Q: The target is a YmaF family protein from Sporomusaceae: MFMKEEDRKGPVMDERDTCRELVHVHIYQTITQVADGHNHSILGVSAPARMTNGTHVHCLKGRTSFVEGHWHAYDVYTGPAVSMGDGTHIHYYNGTTSEVEDHEHDFSGATNVAPDIIRAQVKNNLPREDEE

The starting antibody Fv, numbered sequentially along each chain, is: VH: EVQLQQSGPELVQPGASVKISCKTSGYTFTDDDMHWVKQSHGKSLEWIGGIDPDDGDTSYKQSFKDKATLTVDKSSSTAYMELNSLTSEDSAVYYCATNNLKYWGQGTLVTVSA VL: DILLTQSPAILSVSPGERVSFSCRASQSVYDFLHWFQQRINGSPRLLIEYASKSVSGIPSRFSGSGSGTDFTLTINSVESEDIADYYCQQAFSLKQTFGSGTKLEIK

Predicted complex (target, then binder):
Amino acid sequence: MFMKEEDRKGPVMDERDTCRELVHVHIYQTITQVADGHNHSILGVSAPARMTNGTHVHCLKGRTSFVEGHWHAYDVYTGPAVSMGDGTHIHYYNGTTSEVEDHEHDFSGATNVAPDIIRAQVKNNLPREDEE
Amino acid sequence: EVQLQQSGPELVQPGASVKISCKTSGYTFTDDDMHWVKQSHGKSLEWIGGIDPDDGDTSYKQSFKDKATLTVDKSSSTAYMELNSLTSEDSAVYYCATNNLKYWGQGTLVTVSA
Amino acid sequence: DILLTQSPAILSVSPGERVSFSCRASQSVYDFLHWFQQRINGSPRLLIEYASKSVSGIPSRFSGSGSGTDFTLTINSVESEDIADYYCQQAFSLKQTFGSGTKLEIK
């Protein structure tokens, strides 16, 4: 999560009047590996981007489908953004659910696409809060 | 040309602290995370942690959470790592690296006297 | 944490030979696997990024292959200047890890 610095103003410039990160999320859907004779579905919406190392990741957190009288929790970060070459991107992920009834499930997959974050395309003259 | 210039070697007593600097030039300091890496004599590289120089957000390998503290000074484009409560196990070369580990400092030797 | 296992620990070859370094990950890192060279008394030097992509300024005799969990760095024709330790590193996870390294020796 970025925090904005208090900006100053001269003639338009210059400060970091840059575009705020676009708040975006991804939809994700996968099926866990089989464990204890069954598997679960995972479907959710990611947390907003966490910027890191010139790219970003997202937290995927939720509950699996209810199967065989239970569900599992999951809470993982995706890998870095993977460009699709058309101004959109996805993220791969690997994870293991919480343990319930003496078992857990591995899962993996890719998110759906979202638009690329464009950091340098917006400028404004106000020292205030940058907004999308 | 991207350069990462680290502070010089340190010889310290057990229990002391040391703060290693990594002064950068040739790129925009806030564009890339700064990483710190430990290498004990004759051993592999060990990632210590990283810091986003824009907002100061840090992540650490679990074994270093109570050992290392990463900070930055944006006005001087300098990253710092402080190591506390030093023991002989902390004697190593410490590197800073940025741009997804493409650019490395020259290393700082820390020797904790017996 | 994602464990990277490199094998063998030491490779001894003659100049001009082809040599390959192995790196295995404990879980898929997709193509977020990078290779580094470290000469004696030197800092690590990036050789290959994203498993197989060349890095500017690195001789073309270095190449990388693999994805997922199994990765290979290859030197097509070893030169005396290639005497070094070689490391793989993953950047899929926020908590990055390095392999144990392979030392290249020239007979």
């Amino acid at each position: 999560m970025f925090m904005k610095e208090e900006d100053r103003k001269g003639p338009v410039m210059d400060e970091r009047d840059t575009c705020r990160e676009l708040v975006h999320v991804h939809i994700y859907q996968t099926i866990t590996q089989v464990a204890d004779g069954h598997n679960h579905s995972i479907l959710g919406v990611s947390a907003p981007a966490r910027m890191t190392n010139g790219t970003h990741v997202h937290c995927l957190k939720g509950r699996t489908s209810f199967v065989e009288g239970h569900w599992h929790a999951y809470d993982v970060y995706t890998g870095p953004a993977v460009s699709m070459g058309d101004g959109t991107h996805i993220h791969y992920y690997n994870g293991t659910t919480s343990e319930v009834e003496d078992h857990e499930h591995d899962f993996s997959g890719a998110t759906n696409v979202a638009p690329d974050i464009i950091r340098a395309q917006v400028k404004n003259n106000l020292p205030r809060e940058d907004e999308e | 040309e991207v350069q990462l210039q680290q502070s010089g070697p340190e010889l310290v007593q057990p229990g002391a602290s040391v703060k290693i600097s990594c002064k950068t030039s040739g790129y925009t300091f806030t564009d890339d995370d700064m990483h710190w890496v430990k290498q004990s004599h004759g051993k592999s590289l060990e990632w210590i942690g990283g810091i986003d120089p824009d907002d100061g957000d840090t992540s650490y390998k679990q074994s270093f959470k109570d050992k290392a503290t990463l900070t930055v000074d944006k006005s001087s484009s300098t990253a710092y790592m402080e190591l506390n409560s030093l023991t002989s196990e902390d004697s190593a070369v410490y590197y800073c690296a940025t741009n997804n580990l493409k650019y490395w400092g020259q290393g700082t030797l820390v020797t904790v006297s017996a | 944490d994602i464990l990277l296992t490199q094998s063998p620990a030491i490779l001894s070859v003659s100049p001009g030979e082809r040599v390959s370094f192995s790196c295995r990950a404990s879980q898929s890192v997709y193509d977020f696997l990078h290779w580094f060279q470290q000469r004696i008394n030197g800092s690590p030097r990036l050789l290959i990024e994203y498993a197989s992509k060349s890095v500017s300024g690195i001789p073309s005799r270095f190449s990388g292959s693999g994805s997922g969990t199994d990765f290979t760095l290859t030197i097509n024709s070893v030169e005396s200047e290639d005497i070094a330790d070689y490391y793989c590193q993953q950047a899929f996870s926020l908590k990055q890890t390095f392999g144990s390294g392979t030392k290249l020796e020239i007979k």

A: All the structures and binding effects described here are predictions, not measurements.

Q: The first mutant has D to L at heavy position 57 in CDR-H2 and D to F at light position 31 in CDR-L1. Heavy D57 forms a salt bridge with target R50, while light D31 has no stable partner. Does predicted binding improve over the start?

A: Yes, it improves, and this mutant becomes the template for further edits. Heavy L57 rests against target R50, light F31 meets target V82, R128 and E129, and light Y50 now reaches target P127. The new ring probably helps by covering more surface, though neither edit is tested alone.

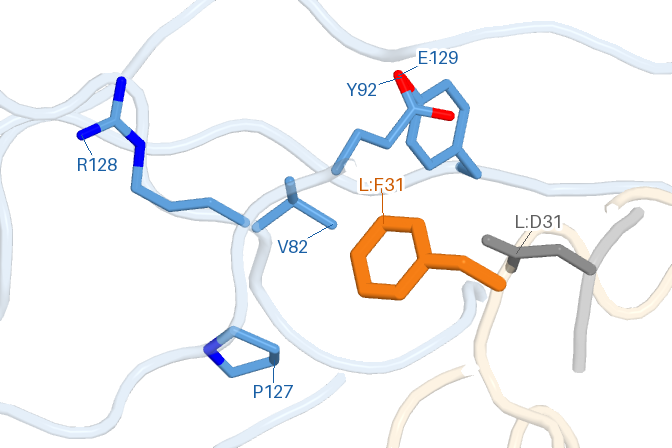
D to F at light position 31, with the old side chain gray, the new one orange, and target V82, Y92, P127, R128 and E129 blue. Dashes in these pictures mark polar contacts in a single prediction; the description keeps to bonds found in a majority of the models.

Q: In CDR-H2, heavy D54 forms a salt bridge with target R119, and heavy S59 grazes target R50. Is D to T at position 54, with S to W at 59, favourable or unfavourable?

A: Strongly unfavourable in the prediction, so the template stays. The binder shifts, heavy T54 has no lasting contact, and heavy W59 only brushes target R50 and T52. The mutant seems to trade a charge pair for bulk that buries little.

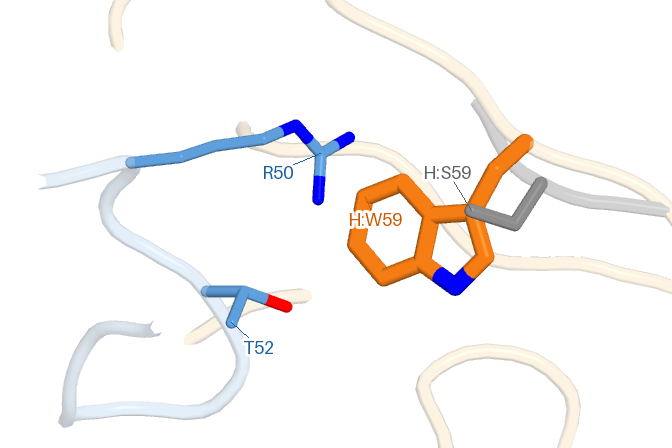
S to W at heavy position 59, beside target R50 and T52.

Q: Heavy N100 in CDR-H3 lightly touches target N53. Light Y30 in CDR-L1 lies against target Y92 and Y93, hydrogen bonding to the latter's backbone. Does N to Q at heavy position 100, with Y to W at light position 30, improve binding?

A: No, predicted binding is far worse than the template's. No reliable bound arrangement emerges, so the new contacts are unknown. Tryptophan is larger than tyrosine and lacks its hydroxyl, which may spoil the fit against this target strand.

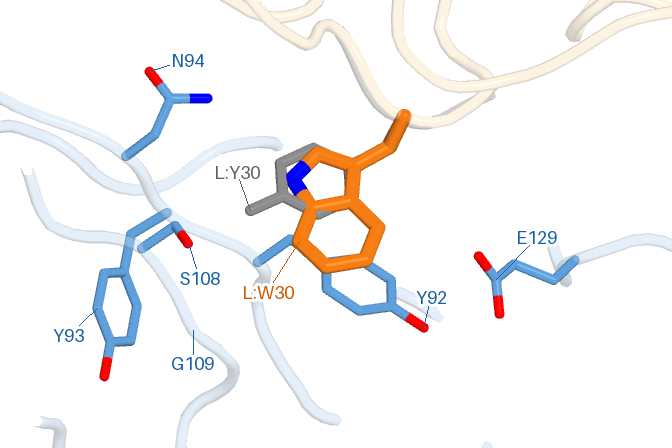
Y to W at light position 30, overlaid on the template's pose near target Y92, Y93 and N94.

Q: In CDR-L3, light A91 skims target P80, and light F92 sits against target G79, Y92 and Y93. How does binding shift with A to L at position 91 and F to L at 92?

A: It is predicted to shift sharply downward, and the binder cannot be placed with confidence. Leucine may be a poor substitute for a flat ring beside the target's tyrosines, or too large for alanine's space.

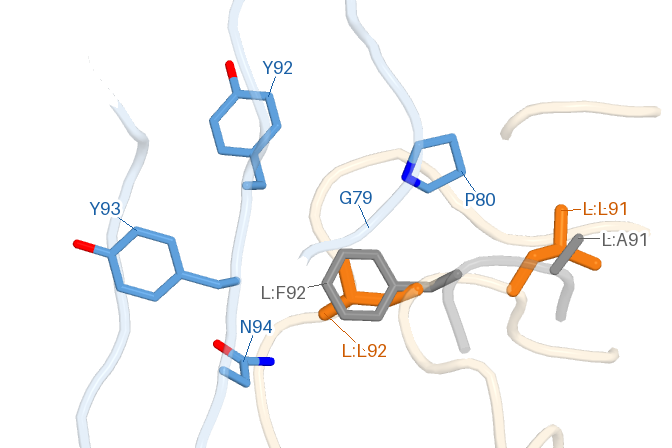
A to L at light position 91 and F to L at 92, with target G79, P80, Y92, Y93 and N94.

Q: Take D to E at heavy position 54 and Y to D at light position 30, the partners of target R119 and of target Y92 and Y93, respectively. Does that raise binding?

A: It doesn't; it greatly lowers modelled binding and leaves no trustworthy pose. Aspartate cannot supply an aromatic face, and glutamate, although still negative, might be too long for the salt bridge.

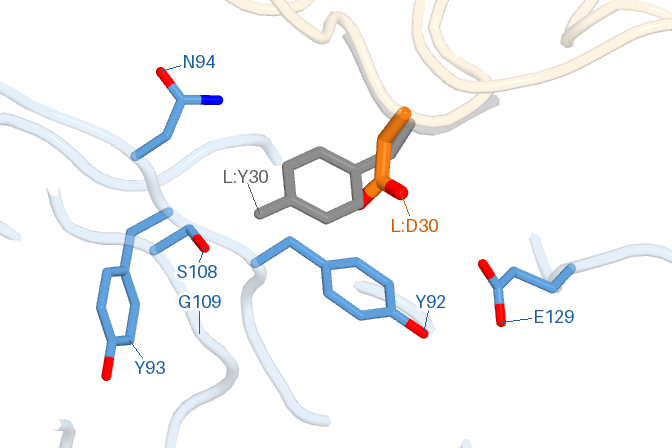
Y to D at light position 30, overlaid on the template's pose near target Y92, Y93 and N94.

Q: Heavy D33 in CDR-H1 nestles against target T52 and N53, hydrogen bonding to T52 and the N53 backbone. Heavy S59 grazes target R50. How do D to W at position 33 and S to N at 59 change binding?

A: They severely erode predicted binding, and the docking becomes uncertain. A bulky indole probably cannot reproduce the close hydrogen bonds of a small carboxylate.

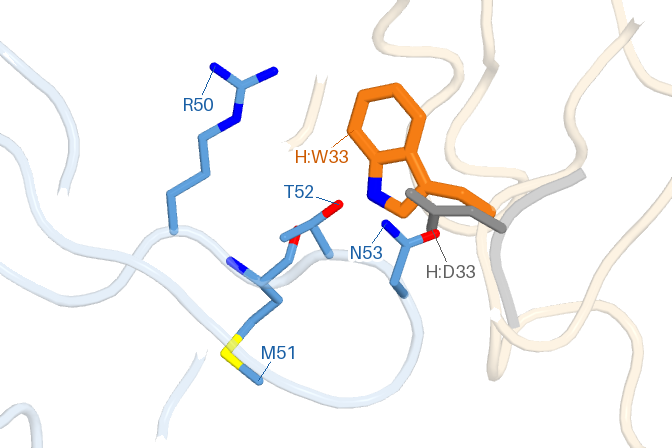
D to W at heavy position 33, overlaid on the template's pose near target R50, M51, T52 and N53.

Q: The backbone of light S28 hydrogen bonds to target N94, and light Y50 in CDR-L2 leans on target P127. Compared with the template, does binding improve with S to N at position 28 and Y to H at 50?

A: No, computed binding declines. Light N28 hardly reaches target N94, and light H50 has no consistent partner. Heavy D33 also loses its packing against target T52, and heavy H35 its hydrogen bond to target N53. These small losses probably add up.

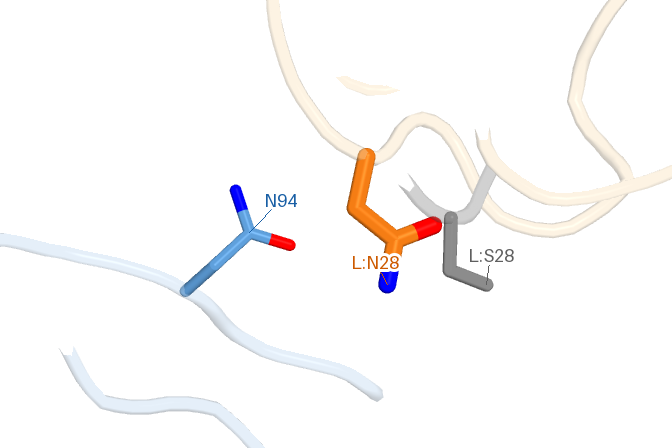
S to N at light position 28, beside target N94.

Q: Heavy D33 holds target T52 and N53, and light Y30 holds target Y92 and Y93. Is D to M at heavy position 33, with Y to I at light position 30, favourable or unfavourable?

A: Very unfavourable, by prediction, with no dependable model of the complex. Both edits put hydrophobic side chains where hydrogen bonds form in the template, so either could be responsible.

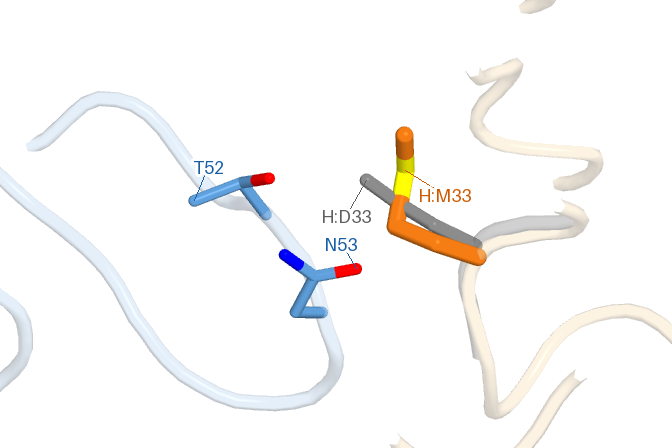
D to M at heavy position 33, overlaid on the template's pose near target T52 and N53.

Q: Light L94 in CDR-L3 fits among target R50, T52, V57 and Y77, while light Y30 contacts target Y92 and Y93. Do Y to V at position 30 and L to Y at 94 improve binding?

A: No, they make expected binding much worse, and the binder's position is unresolved. Valine probably falls short of the target strand, while tyrosine may crowd the space that leucine fills.

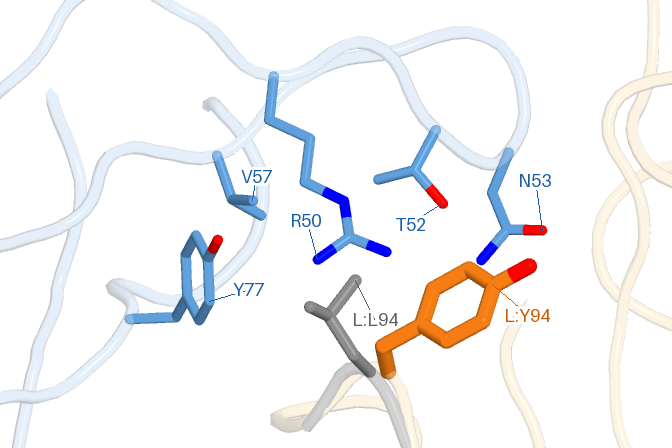
L to Y at light position 94, overlaid on the template's pose near target R50, T52, V57 and Y77.

Q: Heavy L57 rests against target R50, and heavy N99 in CDR-H3 has no regular target contact. How does binding shift with L back to D at position 57 and N to V at 99?

A: It shifts upward in the prediction, and this mutant becomes the template. Heavy D57 regains its salt bridge with target R50, and the heavy D31 backbone gains a hydrogen bond to target K123. Heavy V99 also lacks a stable contact, so any contribution may come through loop shape. The result suggests that light F31, which is retained, drove the first mutant's gain.

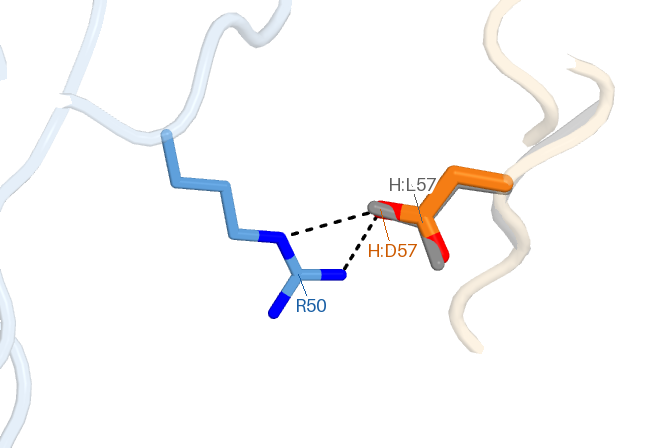
L to D at heavy position 57, beside target R50.

Q: Light Y50 leans on target P127, and light A91 skims target P80. Do Y to L at position 50 and A to Q at 91 raise binding?

A: They don't; predicted binding is about flat, so the template stays. Light Q91 still only skims target P80, light L50 loses contact, and light F31 comes away from target P127, R128 and E129. The contacts don't explain why this costs so little.

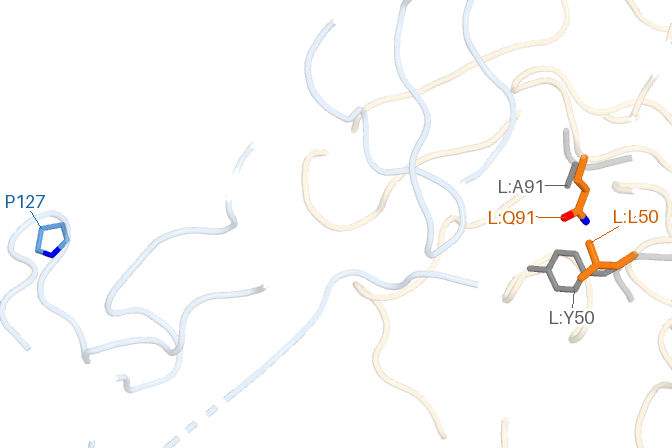
Y to L at light position 50 and A to Q at 91, with target P127.

Q: In CDR-H2, heavy D52 and S59 make only glancing contact with target M51 and R50, respectively. How do D to N at position 52 and S to R at 59 change binding?

A: They boost predicted binding, and both enter the template. Heavy N52 hydrogen bonds to the backbone of target M51, plausibly because an amide can donate a hydrogen bond where a carboxylate cannot. Heavy R59 puts a positive charge near target R50, which would normally repel, so it may simply be tolerated.

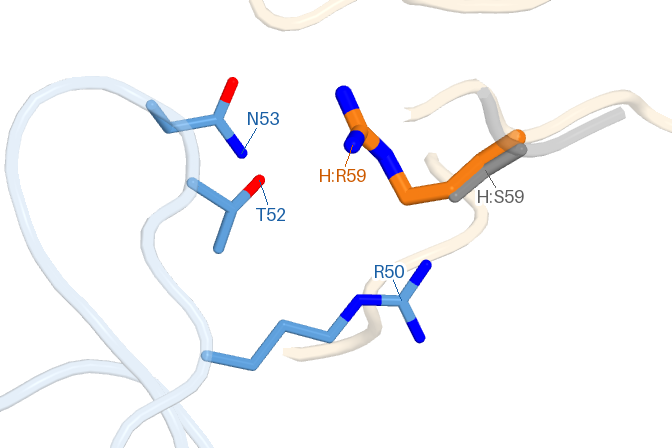
S to R at heavy position 59, with target R50, T52 and N53.

Q: Light Y30 now lies against target Y92 and N94, hydrogen bonding to N94 and the Y93 backbone. Light A91 still skims target P80. Does binding improve over the template with Y to M at position 30 and A to Y at 91?

A: No, modelled binding declines steeply. Light M30 keeps only the packing against target Y92, and light Y91 scarcely meets target P80. Heavy D33 loses target N53 as heavy D32 engages target N53 and G54, and light F31 leaves target P127. Losing the hydrogen bonds of light Y30 is a likely cause, though bulk at 91 may contribute.

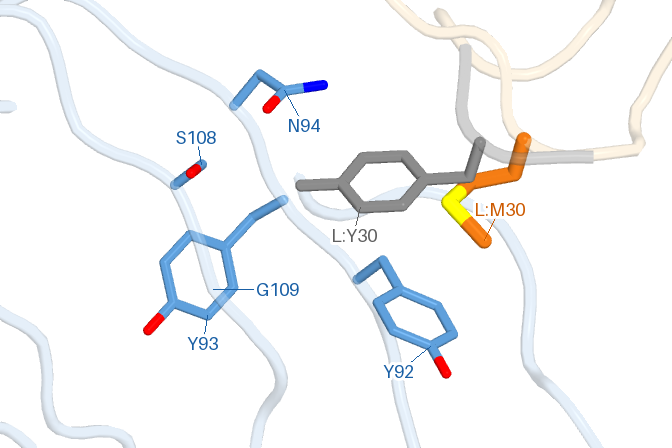
Y to M at light position 30, near target Y92, Y93 and N94.

Q: Heavy N52 bonds to the target M51 backbone, and light F31 covers target V82, P127, R128 and E129. Is N back to D at heavy position 52, with F to Y at light position 31, favourable or unfavourable?

A: Unfavourable, as predicted against the template. Heavy D52 loses the hydrogen bond, light Y31 keeps only target V82, and light Y50 parts from target P127. The missing amide, a poorly accommodated hydroxyl, or both could explain the drop.

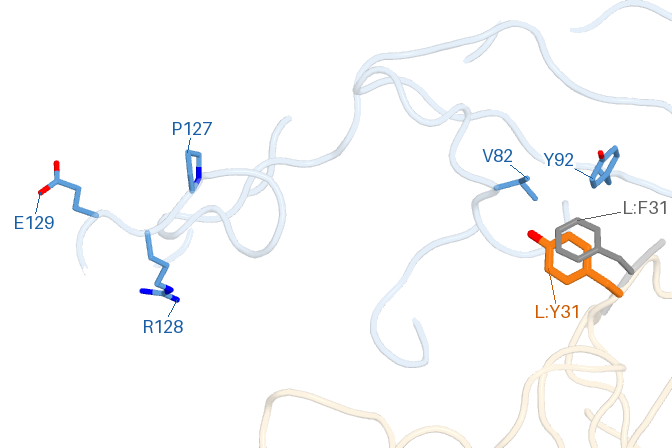
F to Y at light position 31, with target V82, Y92, P127, R128 and E129.

Q: Which design is best overall?

A: The current template, carrying heavy N52, R59 and V99 and light F31. Its interface is confidently modelled, and it is predicted to bind far better than the start: VH: EVQLQQSGPELVQPGASVKISCKTSGYTFTDDDMHWVKQSHGKSLEWIGGINPDDGDTRYKQSFKDKATLTVDKSSSTAYMELNSLTSEDSAVYYCATVNLKYWGQGTLVTVSA VL: DILLTQSPAILSVSPGERVSFSCRASQSVYFFLHWFQQRINGSPRLLIEYASKSVSGIPSRFSGSGSGTDFTLTINSVESEDIADYYCQQAFSLKQTFGSGTKLEIK

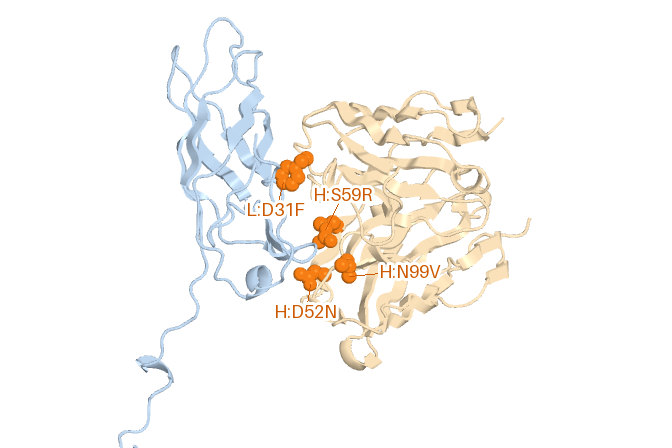
The final complex, with the target pale blue, the binder pale orange and side chains that differ from the start as orange spheres.

Q: What does this target want from a binder?

A: On the heavy chain, the predictions favour compact polar partners for target R50 to N53: a carboxylate at 57 for the salt bridge, an amide at 52 for the backbone, and D33 and H35 for further hydrogen bonds.

On the light chain, they favour aromatic rings: tyrosine at 30 to pack and hydrogen bond along target Y92 to N94, phenylalanine at 31 against target V82 and P127 to E129, and phenylalanines at 32 and 92 around target G79 to V82. Leucine at light 94 suits the patch by target V57 and Y77.

The edits come in pairs, so individual roles remain inferences. Still, the predictions argue most against replacing light Y30, since every mutant that does so fares far worse. They also discourage large hydrophobic residues at heavy 33, changes to heavy D54, and removing the ring at light 92.